Interviewer: A helix methionine, with a proline close by, marks the site on our target, an SseB protein N-terminal domain-containing protein from Desulfuromonas. The binder is a nanobody, numbered sequentially rather than by an antibody scheme.

The target is: MTELDQALADYIEDEQKQGAFYDLVLNTKFYIPVYDEDKENVGKKDIQKDDSIEPVILESEGNHYLMMFENEERLSGWAKEQVSFVVLPGFVIVQMTPEKLYWAMNMGTDYQKQFVPEEISWLKDVVQQNLDEQEGAGEE

The starting binder is: EVQLVESGGGLVQAGGSLRLSCVASGINVEIRALAWYRQPPGNERDWVATIFKQLLMYADSVKGRFTVSRDNAKNTLYLQMNSLEPEDTATYYCWDVKTKIWGQGTLVTVSS

Folding the sequences together gives this model.
């Protein structure tokens, strides 16, 4: 059980805990499975070194889901094998997520959560407001 | 002010190819998350593809046929569409993930 797992459990029992949960989501580094045609080099991809990194997007009932896991063990457990992945913090994932896309976090565990597009859109506004406040407060 | 201007739409035969362009101003396409959407006649806008740095994401219906890319010197986003099918007929839009601003759209018609 991780700190994020506990924060999710607390939020489910008490809506006033949402701030702590979403703050952890934004600051968690997630393992995101990627498609990889080179099966001999399964492993971590580096956004600064590798070209054309394609995160796995799954479709279910007309909805598209970005898969994300708190650690490699959870990712491997879901995939039932070792797969290639990229590691991105939650605030980067928020900023790159298009409209109408879902997130599927820690699927296959007791701590799984799906995020709806409206929830992700709200998180985008939170991240953007924090960035604007930092820029507007600019100190030398 | 962010502005996105799509072009390159037109009439094409099934099995053909077409490249769409989205010229951006007020943002830097090299570092921005940008997406393509399409709206088939009489339907809602559907997500097609997203590019963010080296990250490329595609909807299942276009994976393997469409490629998103950019030209940083021209500040332009591209969508290369191959093996076009009549079901790809739609107005195609580019979209800035951060500002949620849409372009005007460019119509693609795929005839059988």
């Amino acid at each position: 059980m991780t700190e994020l797992d506990q924060a999710l459990a607390d939020y489910i029992e008490d809506e006033q805990k949402q701030g702590a949960f979403y703050d952890l989501v934004l600051n968690t580094k997630f393992y995101i499975p990627v498609y990889d045609e080179d099966k001999e080099n399964v492993g971590k991809k580096d956004i600064q070194k590798d070209d054309s990194i394609e995160p796995v997007i799954l479709e279910s009932e007309g909805n598209h889901y970005l898969m994300m896991f708190e650690n490699e063990e959870r990712l491997s457990g879901w995939a039932k094998e070792q797969v290639s992945f990229v590691v991105l913090p939650g605030f980067v994932i928020v900023q790159m997520t298009p409209e109408k896309l879902y997130w599927a976090m820690n699927m296959g565990t007791d701590y799984q959560k799906q995020f709806v597009p409206e929830e992700i859109s709200w998180l985008k506004d939170v991240v953007q407001q924090n960035l604007d406040e930092q820029e507007g407060a600019g100190e030398e | 002010e962010v502005q996105l201007v799509e072009s390159g739409g037109g009439l094409v035969q099934a099995g053909g190819s077409l490249r769409l362009s989205c010229v951006a101003s007020g943002i830097n396409v090299e570092i921005r998350a940008l997406a393509w959407y399409r709206q088939p006649p009489g339907n809602e806008r559907d997500w097609v593809a997203t590019i963010f740095k080296q990250l490329l994401m595609y909807a299942d219906s276009v994976k393997g046929r469409f490629t998103v890319s950019r030209d940083n010197a021209k500040n332009t986003l591209y969508l290369q569409m191959n093996s076009l099918e009549p079901e790809d007929t739609a107005t195609y839009y580019c979209w800035d993930v951060k500002t949620k601003i849409w372009g005007q759209g460019t119509l693609v018609t795929v005839s059988s």

How do they meet?

Designer: The binder's CDR2 pairs backbones with target Ile53 and covers that methionine, Met96, while its framework lies against target Pro98. All structures and binding outcomes here are computed, not measured.

Interviewer: The first candidate changes binder Thr50 to Val and Ala59 to Val. The threonine grazes target Met96 and Pro98, and the alanine touches target His64. Do these replacements improve, impair or maintain binding?

Designer: They likely maintain it, so the start remains the working design. Val50 settles against target Pro98, while Val59 hardly reaches target His64, perhaps offsetting any gain.

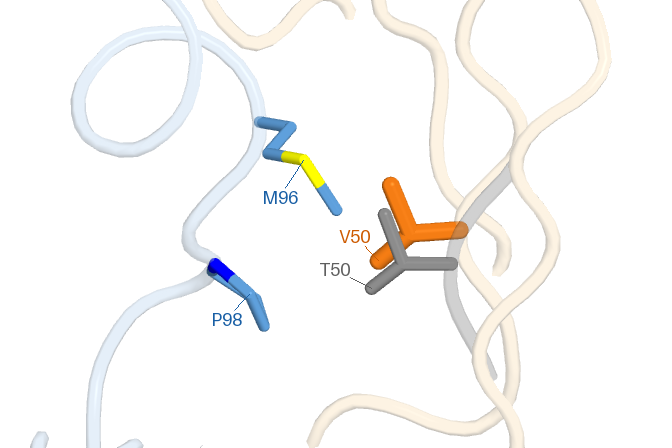
Thr50 to Val beside target Met96 and Pro98, with the old side chain gray, the new orange and target residues blue. Throughout, dashed lines are the polar contacts of just the one model drawn; a bond that most other predictions lack is treated as absent in the text.

Interviewer: Now Thr50 to Val comes with Gln54 to Ser, where the glutamine pairs backbones with target Ile53. True or false: this would outperform the working design.

Designer: True, by a large predicted margin, and both replacements carry forward. Val50 again meets target Pro98. Ser54 keeps the pairing and adds hydrogen bonds to the target backbone at Ile47 and Asp50. A small hydroxyl side chain probably suits that loop, though the serine isn't tested alone.

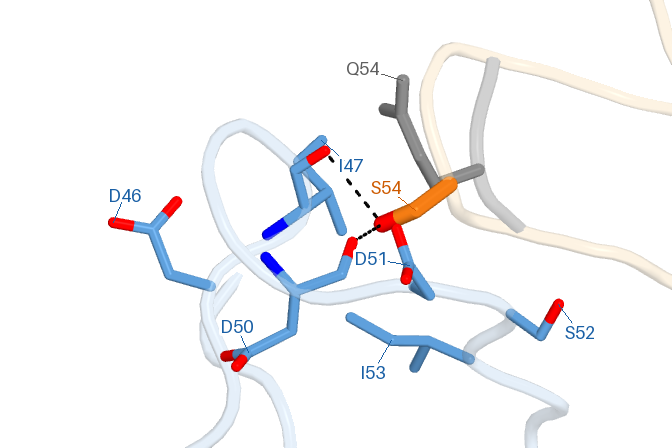
Gln54 to Ser among target Ile47, Asp50, Asp51 and Ile53.

Interviewer: Take Ser54 to Pro, Leu55 to Gly and Leu56 to Tyr. This stretch follows target Ile47, Ser52 and Ile53, with Leu55 also reaching target Pro55 and Met96. What is the impact?

Designer: Predicted binding strength falls sharply, and no reliable complex emerges. Proline lacks a backbone hydrogen-bond donor and glycine gives up the leucine's bulk, but the blame can't be divided among the three.

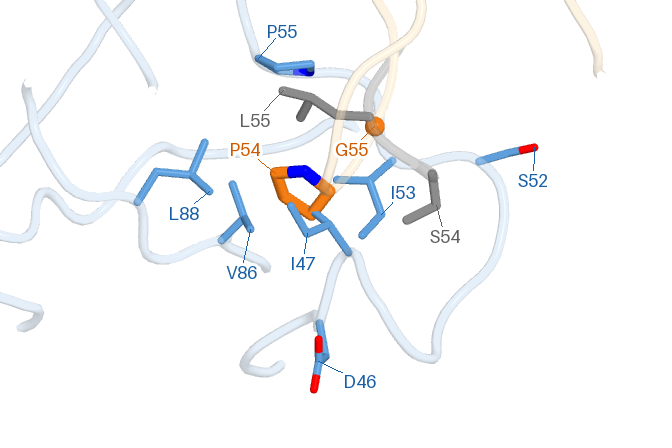
Ser54 to Pro and Leu55 to Gly, overlaid on the earlier pose near target Ile47, Ile53 and Pro55.

Interviewer: Binder Leu56 touches target Ser52 and pairs backbones with Ile53. Would you expect Leu56 to Val to loosen the hold?

Designer: No, the predicted hold is about the same, and the working design stays. The side-chain contact goes but the pairing survives, suggesting the backbone matters more here.

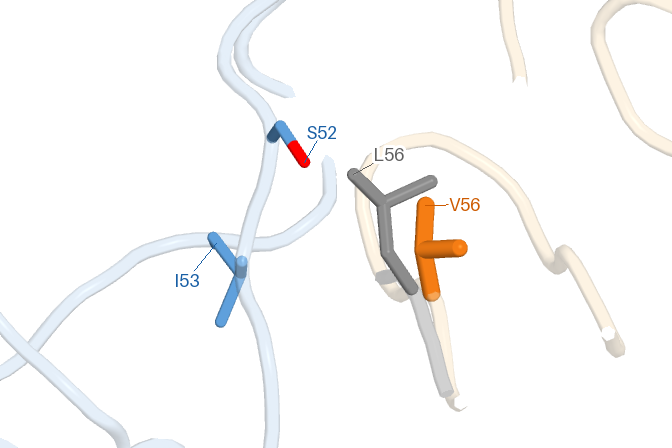
Leu56 to Val beside target Ser52 and Ile53.

Interviewer: Binder Ile31 has no lasting target contact, and Val50 rests on target Pro98. Do Ile31 to Thr and Val50 to Thr leave binding intact?

Designer: No, they impair predicted binding. Thr50 only skims target Met96 and Pro98. Its hydroxyl may suit that nonpolar patch less well, although position 31 could contribute.

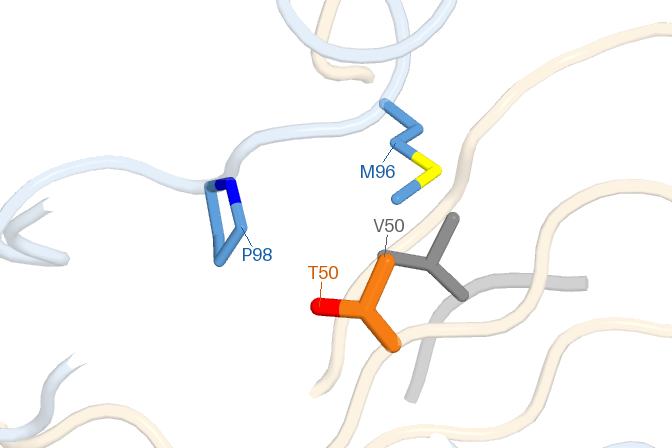
Val50 to Thr beside target Met96 and Pro98.

Interviewer: Binder Met57 lies against target Pro55, Ile57 and Met96. Is Met57 to Ile expected to increase affinity?

Designer: No real change is expected, so it isn't kept. The isoleucine touches target Pro55 and Pro98, apparently an even trade of nonpolar contacts.

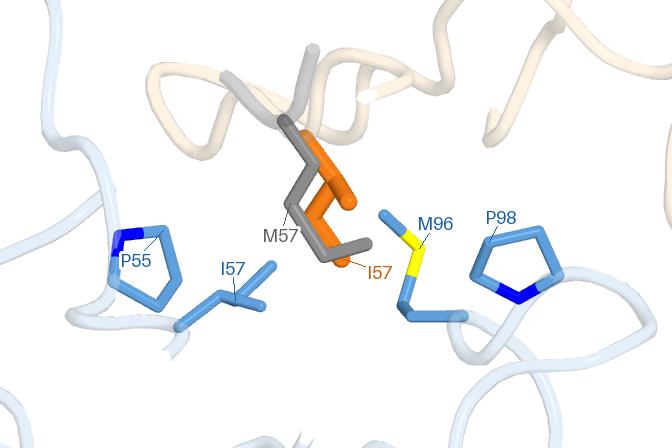
Met57 to Ile among target Pro55, Ile57, Met96 and Pro98.

Interviewer: Binder Phe52 nestles against target Ile47, Val92 and Met96. What is your estimate for Phe52 to Tyr?

Designer: It likely maintains binding, and phenylalanine stays. The ring keeps the same partners, and the hydroxyl seems to add little.

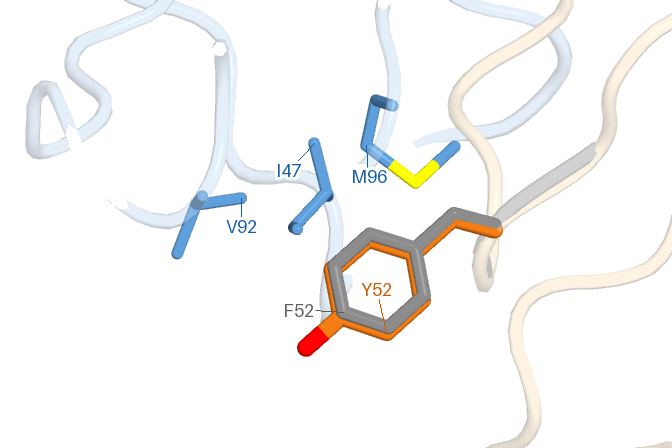
Phe52 to Tyr beside target Ile47, Val92 and Met96.

Interviewer: Return to binder Met57, against target Pro55, Ile57 and Met96. True or false: Met57 to Glu would outperform the working design.

Designer: False, it is predicted to underperform badly, with no dependable placement. A patch that accepts methionine or isoleucine probably can't repay the cost of stripping water from a charge.

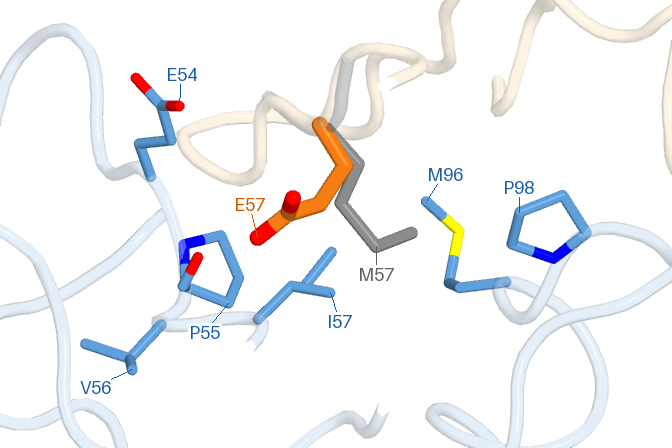
Met57 to Glu, overlaid on the earlier pose near target Pro55, Ile57, Met96 and Pro98.

Interviewer: Identify the impact of Phe52 to Pro with Lys53 to Asn. The ring touches target Ile47, Val92 and Met96, and the lysine touches target Ile47 and Gln48.

Designer: Computed binding strength decreases greatly, and the binder's position becomes uncertain. Proline removes the ring and may distort CDR2, while asparagine has less reach than lysine. Either could be responsible.

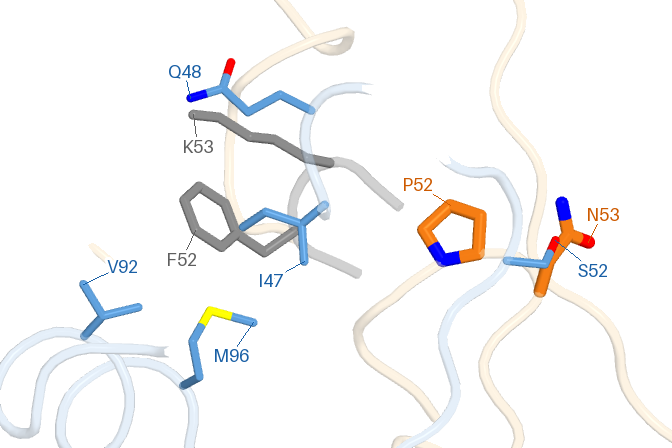
Phe52 to Pro and Lys53 to Asn, overlaid on the earlier pose near target Ile47, Gln48, Val92 and Met96.

Interviewer: Binder Leu55 sits among target Ile47, Ile53, Pro55 and Met96. Would Leu55 to Ile loosen the hold?

Designer: Yes, the modelled hold loosens. Isoleucine keeps those partners, but binder Ser54 loses its backbone pairing with target Ile47. Branching nearer the backbone may nudge the loop out of place.

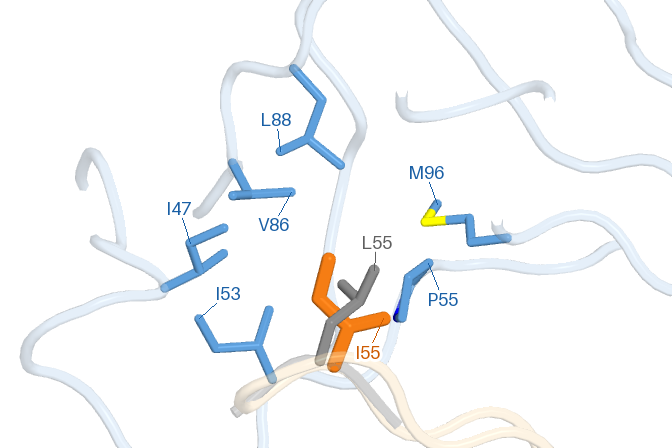
Leu55 to Ile among target Ile47, Ile53, Pro55 and Met96.

Interviewer: Binder Val50 meets target Pro98, and Leu56 runs along target Ser52 and Ile53. Do Val50 to Ile and Leu56 to Phe leave binding intact?

Designer: No, predicted binding suffers severely. Ile50 meets target Met96 instead, and Phe56 keeps the leucine's contacts, but binder Ser54 and Leu55 no longer fit snugly against target Ile53. Extra bulk at either position may displace CDR2.

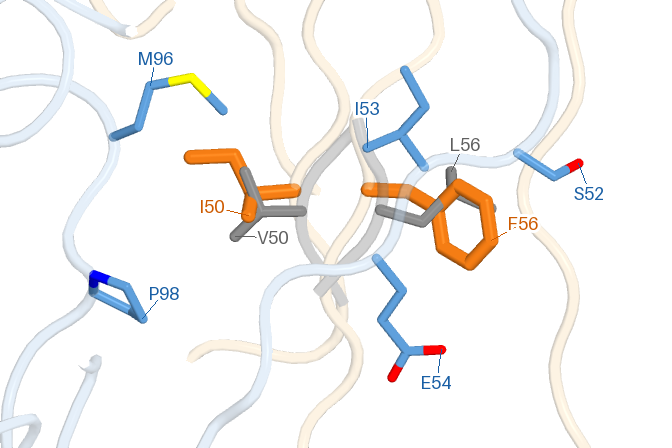
Val50 to Ile and Leu56 to Phe near target Ser52, Ile53, Met96 and Pro98.

Interviewer: Consider Leu56 to Val, Met57 to Ile and Lys98 to Arg. The leucine contacts target Ser52 and Ile53, the methionine target Pro55, Ile57 and Met96, and the CDR3 lysine nothing consistently. Is affinity expected to increase?

Designer: Yes, an increase is expected, and all three join the working design. Binder Val56 keeps the backbone pairing, and binder Ile57 touches target Pro55 and Pro98. Arg98 reaches target Gln128 and Leu131 and forms salt bridges with target Asp132 and Glu135. Since the other replacements are neutral alone, arginine is the likeliest cause, though this candidate doesn't isolate it.

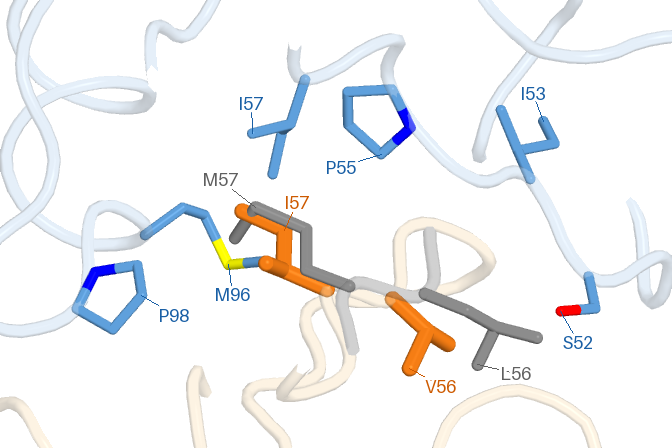
Leu56 to Val and Met57 to Ile near target Ile53, Pro55 and Pro98.

Interviewer: Estimate the effect of Ser54 to Lys, Ile57 to Val and Tyr58 to Ser. On the target, the serine bonds to Ile47 and Ile53, the isoleucine touches Pro55 and Pro98, and the tyrosine touches Glu54.

Designer: They likely impair binding greatly, leaving no trustworthy arrangement to inspect. Lysine may crowd the target loop, while the smaller residues may surrender contact surface.

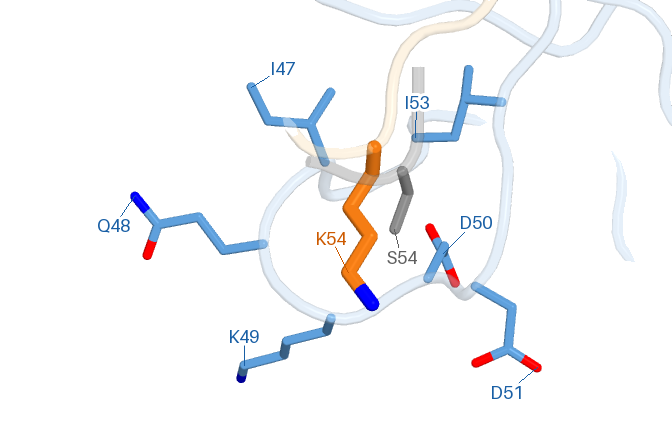
Ser54 to Lys near target Ile47, Asp50, Asp51 and Ile53.

Interviewer: True or false: changing only that loop-bonding serine, Ser54 to Trp, would outperform the working design.

Designer: False, it is predicted to fall far behind. Tryptophan keeps the backbone pairing and spreads along target Ile47 through Asp51, but loses the side-chain hydrogen bond to Ile47. More surface apparently can't replace a small polar fit.

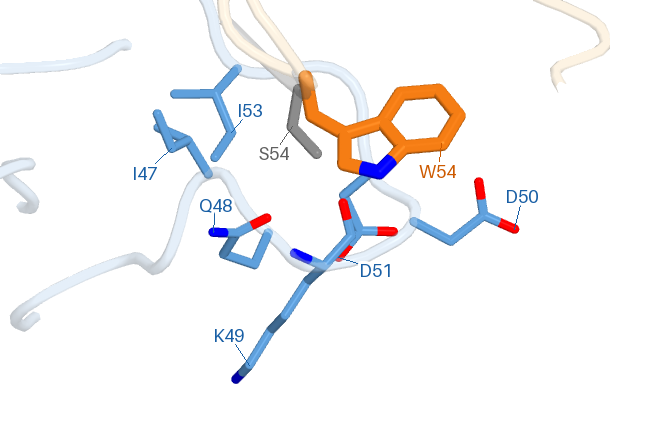
Ser54 to Trp beside target Ile47 through Asp51 and Ile53.

Interviewer: Binder Lys53 leans on target Ile47 and Gln48. What is the impact of Lys53 to Arg?

Designer: Predicted binding strength decreases. Arginine keeps both partners, so local contacts don't explain it. Farther away, binder Arg98 loses a hydrogen bond to target Leu131.

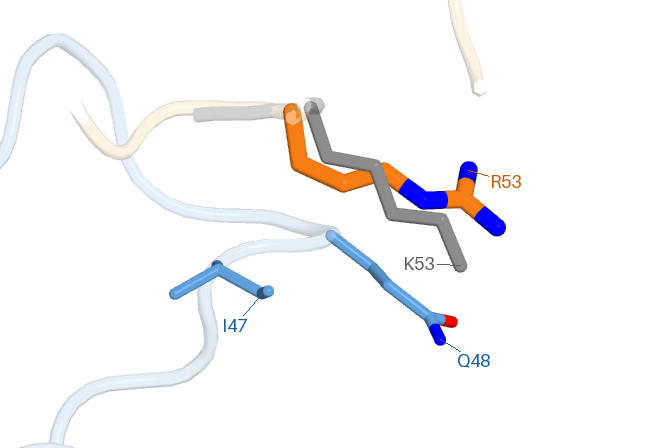
Lys53 to Arg beside target Ile47 and Gln48.

Interviewer: Binder Ile51 just brushes target Met96. Would you expect Ile51 to Gly to loosen the hold?

Designer: No, the predicted hold tightens, and glycine enters the working design. The contacts are unchanged and offer no explanation. Added backbone freedom might help CDR2 settle.

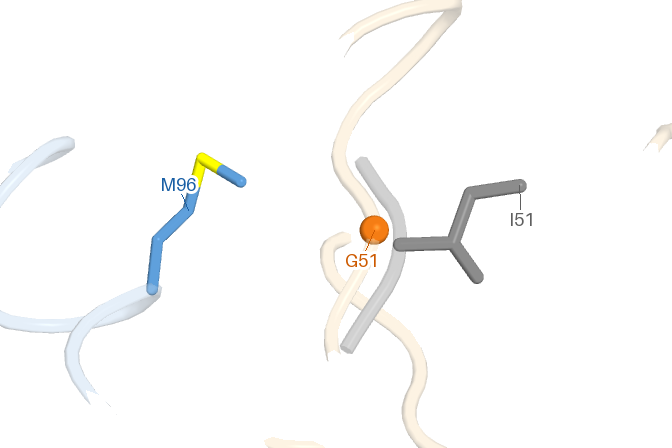
Ile51 to Gly near target Met96.

Interviewer: Binder Arg98 now bonds through its backbone to target Gln128, rests on Leu131 and forms a salt bridge with Glu135. Does Arg98 to Lys leave binding intact?

Designer: No, it impairs predicted binding, so arginine stays. Lysine keeps the hydrogen bond and salt bridge but loses target Leu131, suggesting that arginine's broad, flat tip offers something beyond charge.

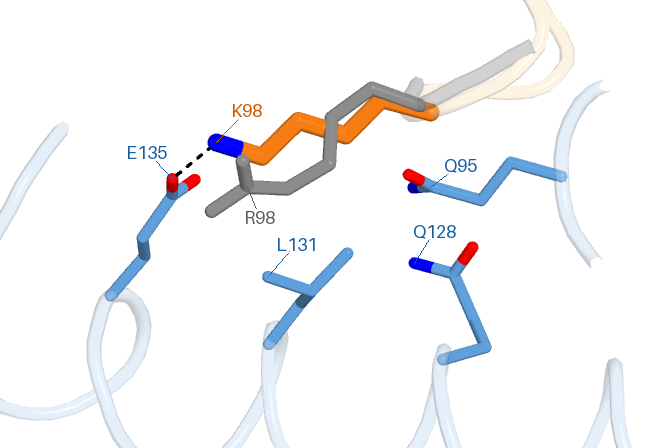
Arg98 to Lys near target Gln128, Leu131 and Glu135.

Interviewer: Which design comes out best overall?

Designer: The working design, whose predicted binding is far better than the start's. It carries Val50, Gly51, Ser54, Val56, Ile57 and Arg98.

Its sequence is: EVQLVESGGGLVQAGGSLRLSCVASGINVEIRALAWYRQPPGNERDWVAVGFKSLVIYADSVKGRFTVSRDNAKNTLYLQMNSLEPEDTATYYCWDVRTKIWGQGTLVTVSS

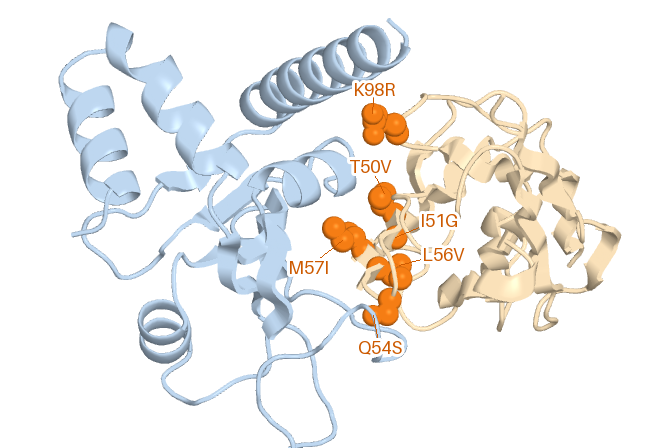
The final complex, with the target pale blue, the binder pale orange and side chains differing from the start as orange spheres.

Interviewer: What does this target want from a binder?

Designer: The predictions favor a CDR2 that pairs backbones with target Ile53 through binder positions 54 and 56, with a small hydrogen-bonding serine at 54. Around target Met96 and Pro98, they favor nonpolar binder side chains: valine at 50, an aromatic ring at 52, leucine at 55, and methionine or isoleucine at 57. They also prefer glycine at 51, lysine at 53, and arginine at 98 facing target Leu131 and Glu135.

They disfavor bulk at binder position 54, a negative charge at 57, and even the conservative choices of isoleucine at 55 or arginine at 53. Candidates that put proline into CDR2 or enlarge both 50 and 56 also fare poorly, though that evidence comes only from combined replacements.